# An antibody Fv against an enterobacterial STAS domain

A tryptophan on one of the target's helices is the most distinctive residue of this site, a broad aromatic surface with leucines and alanines for company and charged loops nearby. The target is a STAS domain protein from Enterobacteriaceae, and the binder is an antibody Fv with a heavy chain (HC) and a light chain (LC). All structures and binding effects described here are predicted by computation, and none has been measured.

Target sequence: MTPQLTWTREADTLVLAGELDQDVLAPLWDARVEAMNGVTRIDLSQISRVDTGGLALLAHLVNQAKKQGNAVSLSGVNDKVYALAQLYNLPEDVLPRM

Starting Fv: VH: EVQLQQSGPVLVKPGASVKISCKASGYTFTDFNMHWVRQSNGKSLEWIGRINPESGSTSYKHNFKDKASLTVDKSSSTAYMELHSLTSEDSAVYYCARSDYPYWGQGTTLTVSS VL: QAVVTQESALTTSPGETVTLTCRSSTGAAIFPPGVNWVQEKPDHLFTGLIAGNFIRLPGVPARFSGSLIGDKAALTITGAQTEDEAIYFCALLLDGVRVFGGGTKLTVL

Predicted complex (target, then binder):
């Protein structure tokens, strides 16, 4: 069985893969400080599923980095993620996209 | 318009099994997890579990893992919940709800009576 | 085994602002995914209002908003209307399990 949410570091990019939804967020949430250290980009191109819990996690990660003096942007936003963000009318300053 | 249409009310005897259906329309069925919740005594809500309709992966509240079996049929955009070894304590209204709970089915009343 | 606590009943009037609260009995911090708020109207008519603490779900009027106040999640109705008379449930994710509160009956007189 493929892990439901995984993350890897590629230089200054945090690459997320799998499902970004409420049932699977806890491991990344617990590791968030170490995972986000030095990150300026979160790549979502390998995310296949998202819900509001996943969007809330992303918004928190962006805000945490912002409070630490880092600018973080999202890349690789696929059609499913984009449609959900638009459907829920999330402001650009909550989920800054490239 | 998103709709979740559930199968009709069921009256069964203790020990029986029942399969409740939830047909989805108005969105891409495989894009969202489907959750199941029951309401007992007209007020208490209890989460039963959820299914990922793309992969078939399931999660259950621990007291339901031997009581409920969640499946989907992608071709008909329909989620199913089978309930096993029913007792009178399982009498409730059962709902399907799309992940984040924006849309709910109309409910299926299950009555288990000897 | 944690439970989710809500006010049992609240009364408001049309045009007033009312706030409903939701918390874990243990006082645990609300993580992502955050709180869900659901409205039940007569004849078991359920609709979702809020997910992720603050995200209004599709079709939900702007008078509904979600927030956090300490260890509580809050649902605020700004300018309550008579059709807002309903039962409001919250749900939290506690130890990997979605747990609903007992519901708050809101009366609008």
């Amino acid at each position: 069985m493929t892990p439901q949410l995984t993350w890897t570091r590629e230089a200054d990019t945090l690459v997320l893969a799998g499902e970004l939804d409420q049932d699977v967020l806890a491991p990344l949430w617990d590791a968030r400080v170490e995972a986000m250290n030095g990150v300026t980009r979160i790549d979502l191109s390998q995310i296949s599923r998202v819900d509001t819990g996943g969007l809330a996690l992303l918004a928190h990660l962006v805000n945490q980095a912002k409070k630490q003096g880092n600018a973080v942007s999202l890349s690789g936003v696929n059609d499913k993620v984009y449609a959900l963000a638009q459907l829920y009318n999330l402001p650009e300053d909550v989920l800054p996209r490239m | 318009e998103v709709q979740l249409q559930q199968s009709g009310p069921v009256l069964v005897k203790p020990g029986a099994s029942v399969k409740i259906s939830c047909k989805a329309s108005g969105y891409t069925f495989t894009d969202f997890n489907m959750h199941w919740v029951r309401q007992s005594n007209g007020k208490s809500l209890e989460w039963i579990g959820r299914i990922n309709p793309e992969s078939g992966s399931t999660s259950y509240k621990h007291n339901f893992k031997d009581k409920a079996s969640l499946t989907v049929d992608k071709s008909s955009s329909t989620a199913y919940m089978e309930l096993h070894s029913l007792t009178s304590e399982d009498s409730a209204v059962y709902y399907c709800a799309r992940s984040d709970y924006p849309y709910w089915g109309q409910g299926t009343t299950l009555t288990v009576s000897s | 085994q944690a439970v989710v606590t809500q006010e049992s009943a609240l009364t408001t009037s049309p045009g007033e602002t009312v706030t409903l609260t939701c918390r874990s009995s243990t006082g645990a911090a609300i993580f992502p995914p955050g709180v869900n708020w659901v409205q039940e109207k007569p004849d078991h008519l359920f609709t979702g209002l809020i997910a992720g603490n603050f995200i209004r779900l599709p079709g939900v009027p702007a008078r509904f908003s979600g927030s956090l106040i300490g260890d509580k999640a809050a649902l605020t109705i700004t300018g309550a209307q008579t059709e807002d008379e309903a039962i409001y449930f919250c749900a939290l994710l506690l130890d990997g399990v979605r747990v609903f509160g007992g519901g708050t009956k809101l009366t609008v007189l």

Numbering is sequential along each chain and follows no antibody scheme. Binder residues carry HC or LC, and unprefixed residues belong to the target.

At the start, CDR-L1 rests on the tryptophan, W29, and on L25, while CDR-L2 covers T52, L87 and Y88. The heavy chain makes mostly polar contacts, including those with D21, D23, R49 and K80. Each variant is built on and compared with the incumbent, the best design up to that point.

## 1. LC N53→T

LC N53, in CDR-L2, has no lasting contact with the target. With threonine there, the design is far superior by the score and becomes the incumbent.

The threonine makes no steady contact either. Instead, LC F31 gains L25 and A26, LC P32 reaches H60, and LC P33 leaves Q22. The β-branched side chain may favor a loop shape that seats neighboring CDR-L1 better.

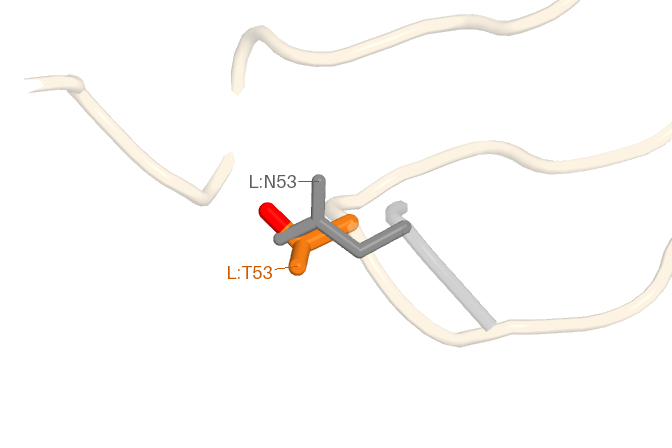
LC N53→T, with the old side chain gray and the new one orange; target residues, blue in these close-ups, are too distant to appear. Here and below, any dashes link polar atoms that lie close in one sampled model; the text goes by what most predictions agree on, which may be fewer bonds.

## 2. HC S99→E

HC S99, in CDR-H3, only grazes D51. Glutamate is predicted to be very helpful and is carried forward.

It forms a salt bridge with R49, while HC T30 and HC N33 give up hydrogen bonds to that arginine. HC E99 lies near the like charge of D51, but HC D100 no longer does. The new charge pair probably outweighs the lost bonds.

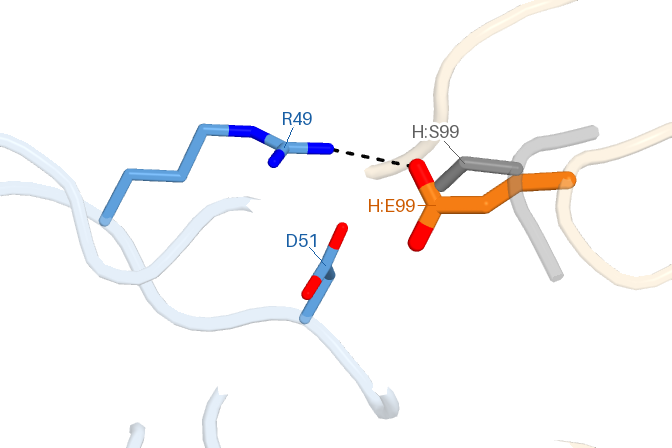
HC S99→E with target R49 and D51.

## 3. HC N33→D

In CDR-H1, HC N33 now sits at the edge of contact with D21 and R49. The aspartate variant is far inferior by the score.

It forms a salt bridge with R49 but brings negative charge close to D21. With HC E99 already paired to the arginine, a second acid may add more repulsion than attraction in this setting.

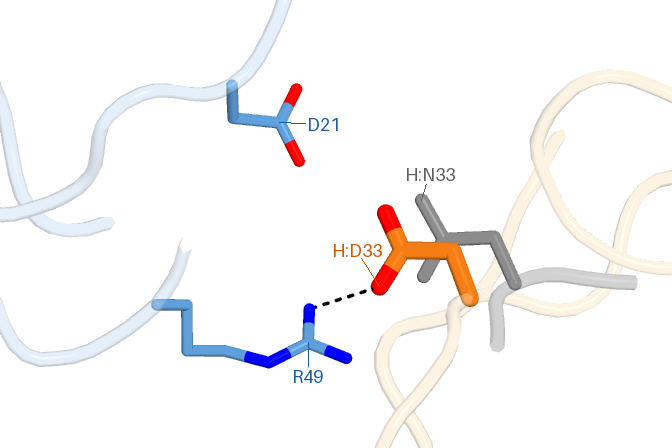
HC N33→D with target D21 and R49.

## 4. HC N33→D + LC P33→F + LC G96→R

HC N33 skims D21 and R49, LC P33 in CDR-L1 packs against L25, G53 and L57, and LC G96 in CDR-L3 has no steady partner. Together the mutations are predicted to be harmful.

The aspartate again meets both R49 and D21. The phenylalanine covers L25, A26, W29 and G53, and the arginine just brushes D23. HC S59 gains a hydrogen bond to D23, but LC F31 loses L25 and LC F54 loses A56. The penalty is smaller than for the aspartate alone, although neither added mutation can be credited individually.

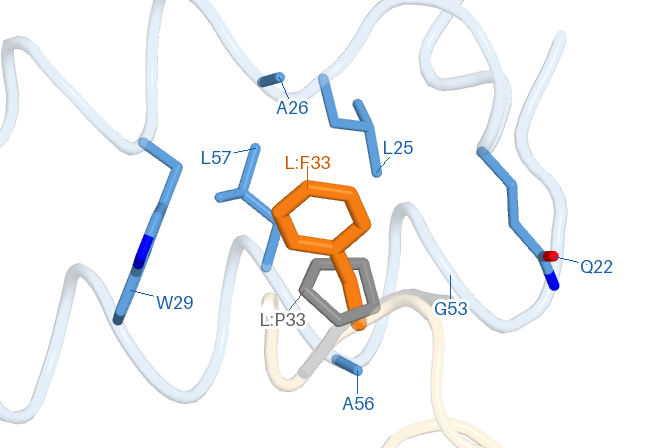
LC P33→F with target residues including L25, A26, W29 and G53.

## 5. HC N33→I + HC S57→R + HC E99→Q

HC N33 makes marginal contact with D21 and R49, as HC S57 in CDR-H2 does with P3, while HC E99 holds the R49 salt bridge. By the score, this combination is inferior.

The isoleucine packs against R49 and the arginine against Q4. The glutamine hydrogen-bonds to R49 and the V50 backbone and rests on D51. HC R50 gains a salt bridge with D21 but approaches the positive R49. Leaving R49 without its acidic partner could be costly, though that effect is not isolated.

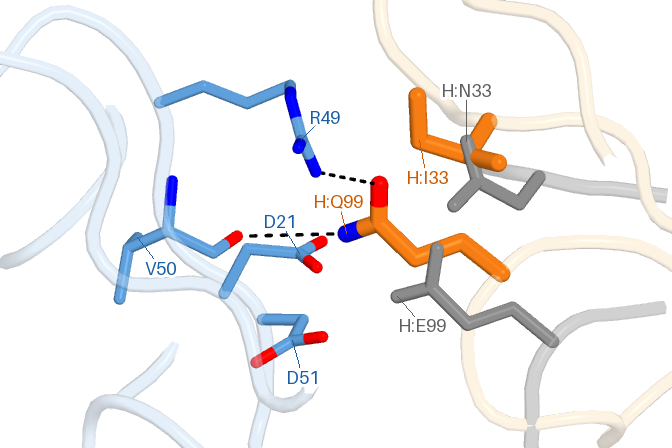
HC E99→Q and HC N33→I with target D21, R49, V50 and D51.

## 6. LC L93→S

LC L93, in CDR-L3, lightly touches Q22 and D23. Serine is predicted to be very harmful.

It has no steady target contact, and HC N33 gains a hydrogen bond to D21. Such small changes hardly explain the penalty. The leucine may instead support the surrounding binder loops.

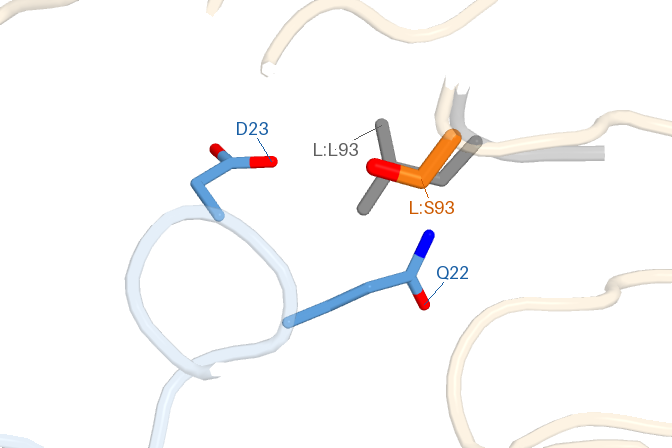
LC L93→S with target Q22 and D23.

## 7. HC R50→S + LC I55→P + LC L57→Q

HC R50, in CDR-H2, forms a salt bridge with D23. In CDR-L2, LC I55 packs against T52, L55, A56, Y88 and L90, and LC L57 against Y88. Replacing all three gives a variant far inferior by the score.

No reliable binding arrangement emerges, so new contacts cannot be described. A charge pair and nonpolar packing are disturbed at once, and either could be responsible.

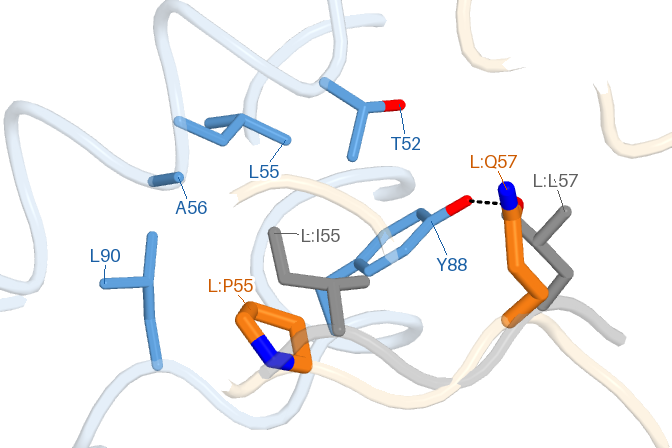
LC I55→P and LC L57→Q with target T52, L55, A56, Y88 and L90.

## 8. LC P33→Q

The ring of LC P33 lies against L25, G53 and L57. Prediction marks glutamine as harmful.

It keeps those partners and adds W29 and A56, while LC R98 stops packing against Q22. Despite its greater reach, a flexible polar amide is probably a poor match for this nonpolar patch.

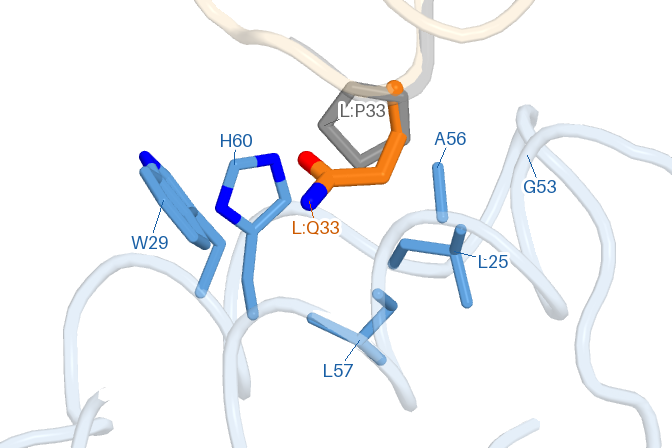
LC P33→Q with target residues including L25, W29, A56 and L57.

## 9. LC G52→F

LC G52, in CDR-L2, is just within reach of A56. Phenylalanine leaves the design far inferior by the score.

The ring contacts T52, G53, A56 and Y88, and the heavy chain gains polar bonds to D21 and R49. However, HC D100 loses its packing on T52, LC P32 on H60, and LC P33 on L25. The added bulk appears to push established contacts apart.

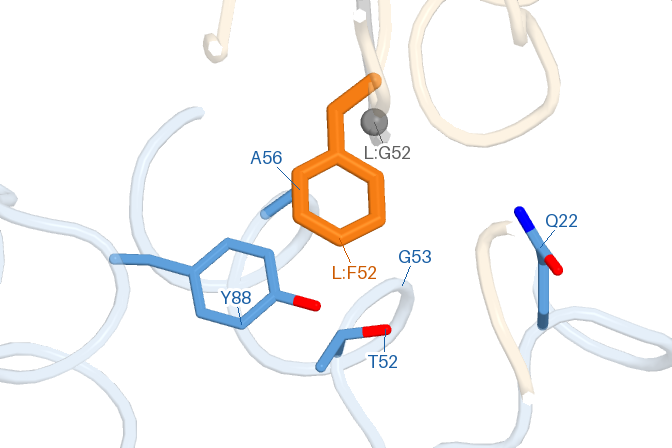
LC G52→F with target residues including T52, G53, A56 and Y88.

## 10. LC F54→V

LC F54, also in CDR-L2, lies over A56 and A59. A valine here is predicted to do great harm.

It holds no steady contact, and LC P32 loses H60 as well. Alanines leave a flat helical surface that a ring can cover but that valine is probably too short to reach.

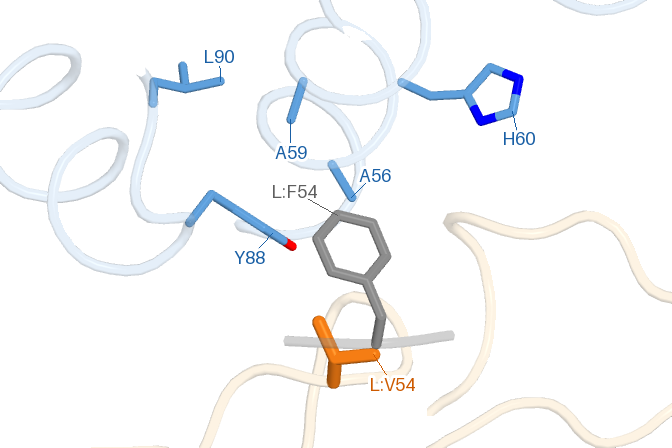
LC F54→V with target residues including A56, A59 and H60.

## 11. LC F31→L + LC P32→S + LC L93→E

LC F31 packs against L25, A26 and W29, LC P32 against W29 and H60, and LC L93 grazes Q22 and D23. This variant is far inferior by the score.

The Fv shifts on the target. The leucine makes only a backbone hydrogen bond to W29, the serine keeps W29 but not H60, and the glutamate presses against the acidic D23. LC F54 also leaves A56. Both lost ring packing and an ill-placed charge are plausible causes.

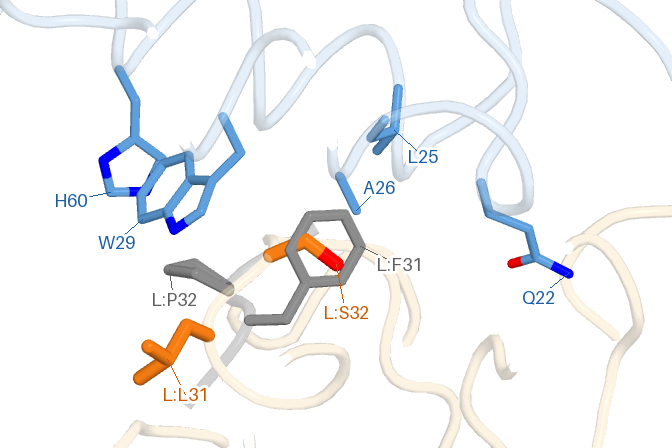
LC F31→L and LC P32→S with target residues including L25, A26, W29 and H60.

## 12. LC L93→I

Here LC L93, with its faint contacts to Q22 and D23, is exchanged for its isomer. The mutation is predicted to be harmful, though less so than serine.

Isoleucine still brushes Q22. LC P33 gains a backbone hydrogen bond to that residue, while LC R98 loses its packing there. Leucine's shape, as well as its nonpolar bulk, seems to matter.

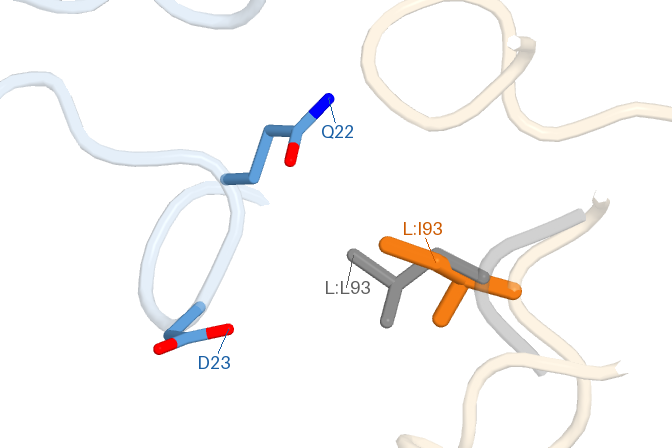
LC L93→I with target Q22 and D23.

## 13. LC P33→I

Isoleucine replaces LC P33, which rests on L25, G53 and L57. The score places the result as far inferior.

The new side chain reaches W29, G53, A56 and L57 but misses L25. LC P32 loses H60, and LC R98 loses its packing on Q22. Nonpolar character alone seems insufficient, perhaps because a β-branch distorts a loop that proline holds in shape.

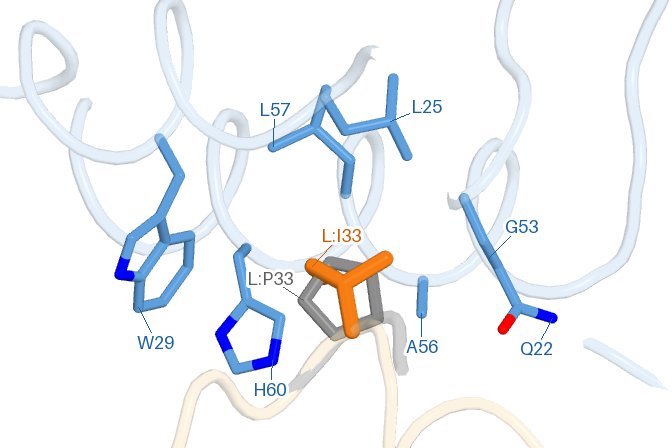
LC P33→I with target residues including L25, W29, A56 and L57.

## 14. HC E99→D + LC P33→G + LC G52→R

HC E99 pairs with R49 near D51, LC P33 contacts L25, G53 and L57, and LC G52 skims A56. The three mutations are jointly predicted to be very harmful.

The complex cannot be modelled with confidence. A shorter acid, a looser CDR-L1 and added bulk at LC position 52 could each contribute.

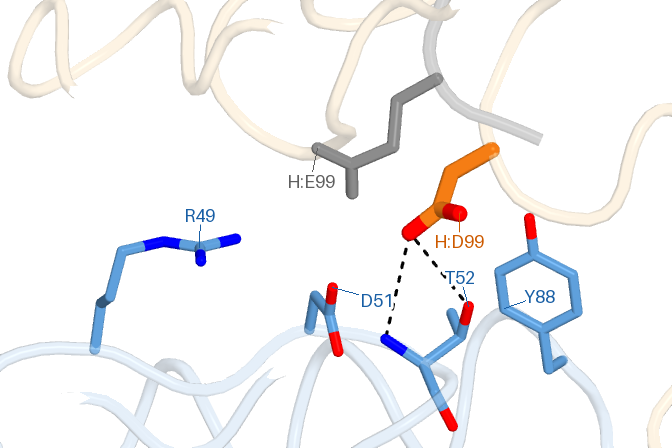
HC E99→D with target R49, D51, T52 and Y88.

## 15. LC I55→L

LC I55 sits among T52, L55, A56, Y88 and L90. Its leucine counterpart is far inferior by the score.

Contacts with L55, A56 and L90 survive, but those with T52 and Y88 disappear. Branching close to the backbone probably lets isoleucine fill this hollow more completely.

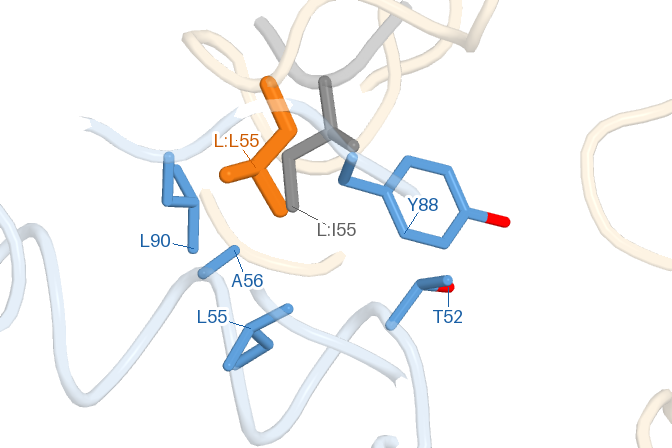
LC I55→L with target T52, L55, A56, Y88 and L90.

## 16. LC L57→Y

LC L57 leans against Y88. For tyrosine, the predicted effect is very harmful.

The new ring also packs against Y88, while HC N33 gains a hydrogen bond to D21 and HC E99 packs against D51. These contacts do not account for the decline.

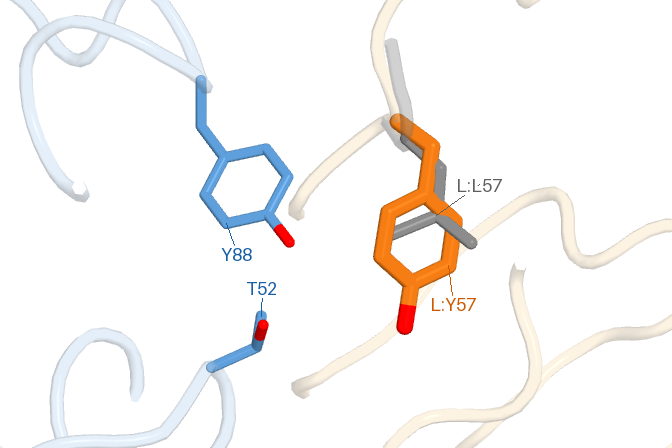
LC L57→Y with target T52 and Y88.

## 17. HC N33→D + HC P102→A + LC P33→F

HC N33 grazes D21 and R49, HC P102 in CDR-H3 has no steady target contact, and LC P33 packs against L25, G53 and L57. This variant is superior by the score and becomes the incumbent.

HC D33 takes over the R49 salt bridge from HC E99, despite lying near D21 and D51. LC F33 covers L25, W29, A56 and L57, and the alanine makes no steady contact. HC R50 gains a salt bridge with D21, HC S59 a hydrogen bond to D23, and HC D31 a backbone hydrogen bond to K80. LC F31 loses L25, and HC D100 loses its hydrogen bond to T52.

Variant 4 shares two of these mutations but has LC G96→R instead of HC P102→A. Removing the proline may let CDR-H3 make room for the new acid, but omitting the arginine could also matter, so the gain belongs to the combination.

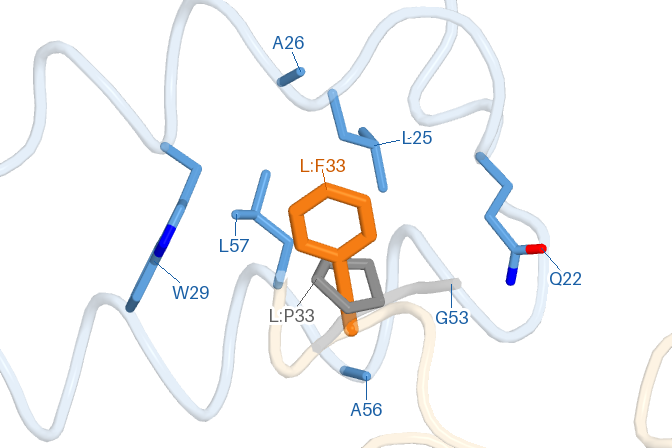
LC P33→F with target residues including L25, W29, A56 and L57.

## The final design

Variant 17 is the best overall, carrying HC N33→D + HC S99→E + HC P102→A + LC P33→F + LC N53→T. It is far superior to the start by the score, and its interface is predicted with confidence.

Final Fv: VH: EVQLQQSGPVLVKPGASVKISCKASGYTFTDFDMHWVRQSNGKSLEWIGRINPESGSTSYKHNFKDKASLTVDKSSSTAYMELHSLTSEDSAVYYCAREDYAYWGQGTTLTVSS VL: QAVVTQESALTTSPGETVTLTCRSSTGAAIFPFGVNWVQEKPDHLFTGLIAGTFIRLPGVPARFSGSLIGDKAALTITGAQTEDEAIYFCALLLDGVRVFGGGTKLTVL

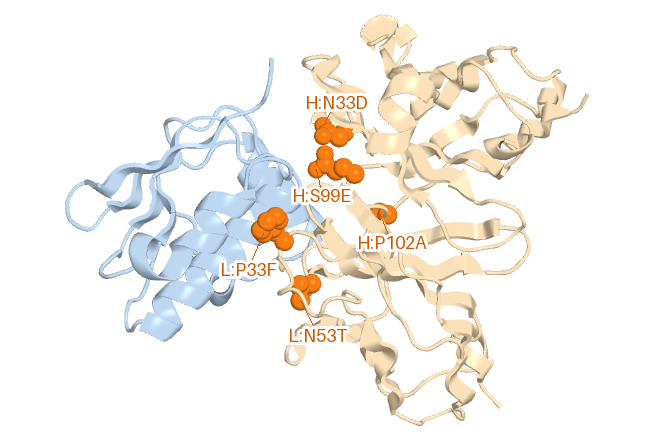
The final complex, with the target pale blue, the binder pale orange and side chains that differ from the start as orange spheres.

## What the target wants from a binder

On the helices, the predictions favor closely fitted nonpolar side chains. Rings at LC 31, 32 and 33 surround W29, with proline or, in the final combination, phenylalanine at LC 33. LC F54 covers the surface around A59 and H60, and isoleucine at LC 55 and leucine at LC 57 meet Y88. Glycine is preferred at LC 52 and threonine at LC 53, which contacts H60 in the final model. Leucine is favored at LC 93 despite its marginal contact.

At the charged loops, the predictions favor an acidic partner for R49, supplied first by HC E99 and finally by HC D33, when HC E99 instead hydrogen-bonds to T52. HC R50 answers the acids D21 and D23 with positive charge.

The models argue against bulk at LC 52, a small side chain at LC 54, glutamine or isoleucine at LC 33, tyrosine at LC 57, and a second acid beside R49 without accompanying changes. Even swaps between leucine and isoleucine are predicted to be costly, and extra contacts offer little when they displace those of neighboring residues.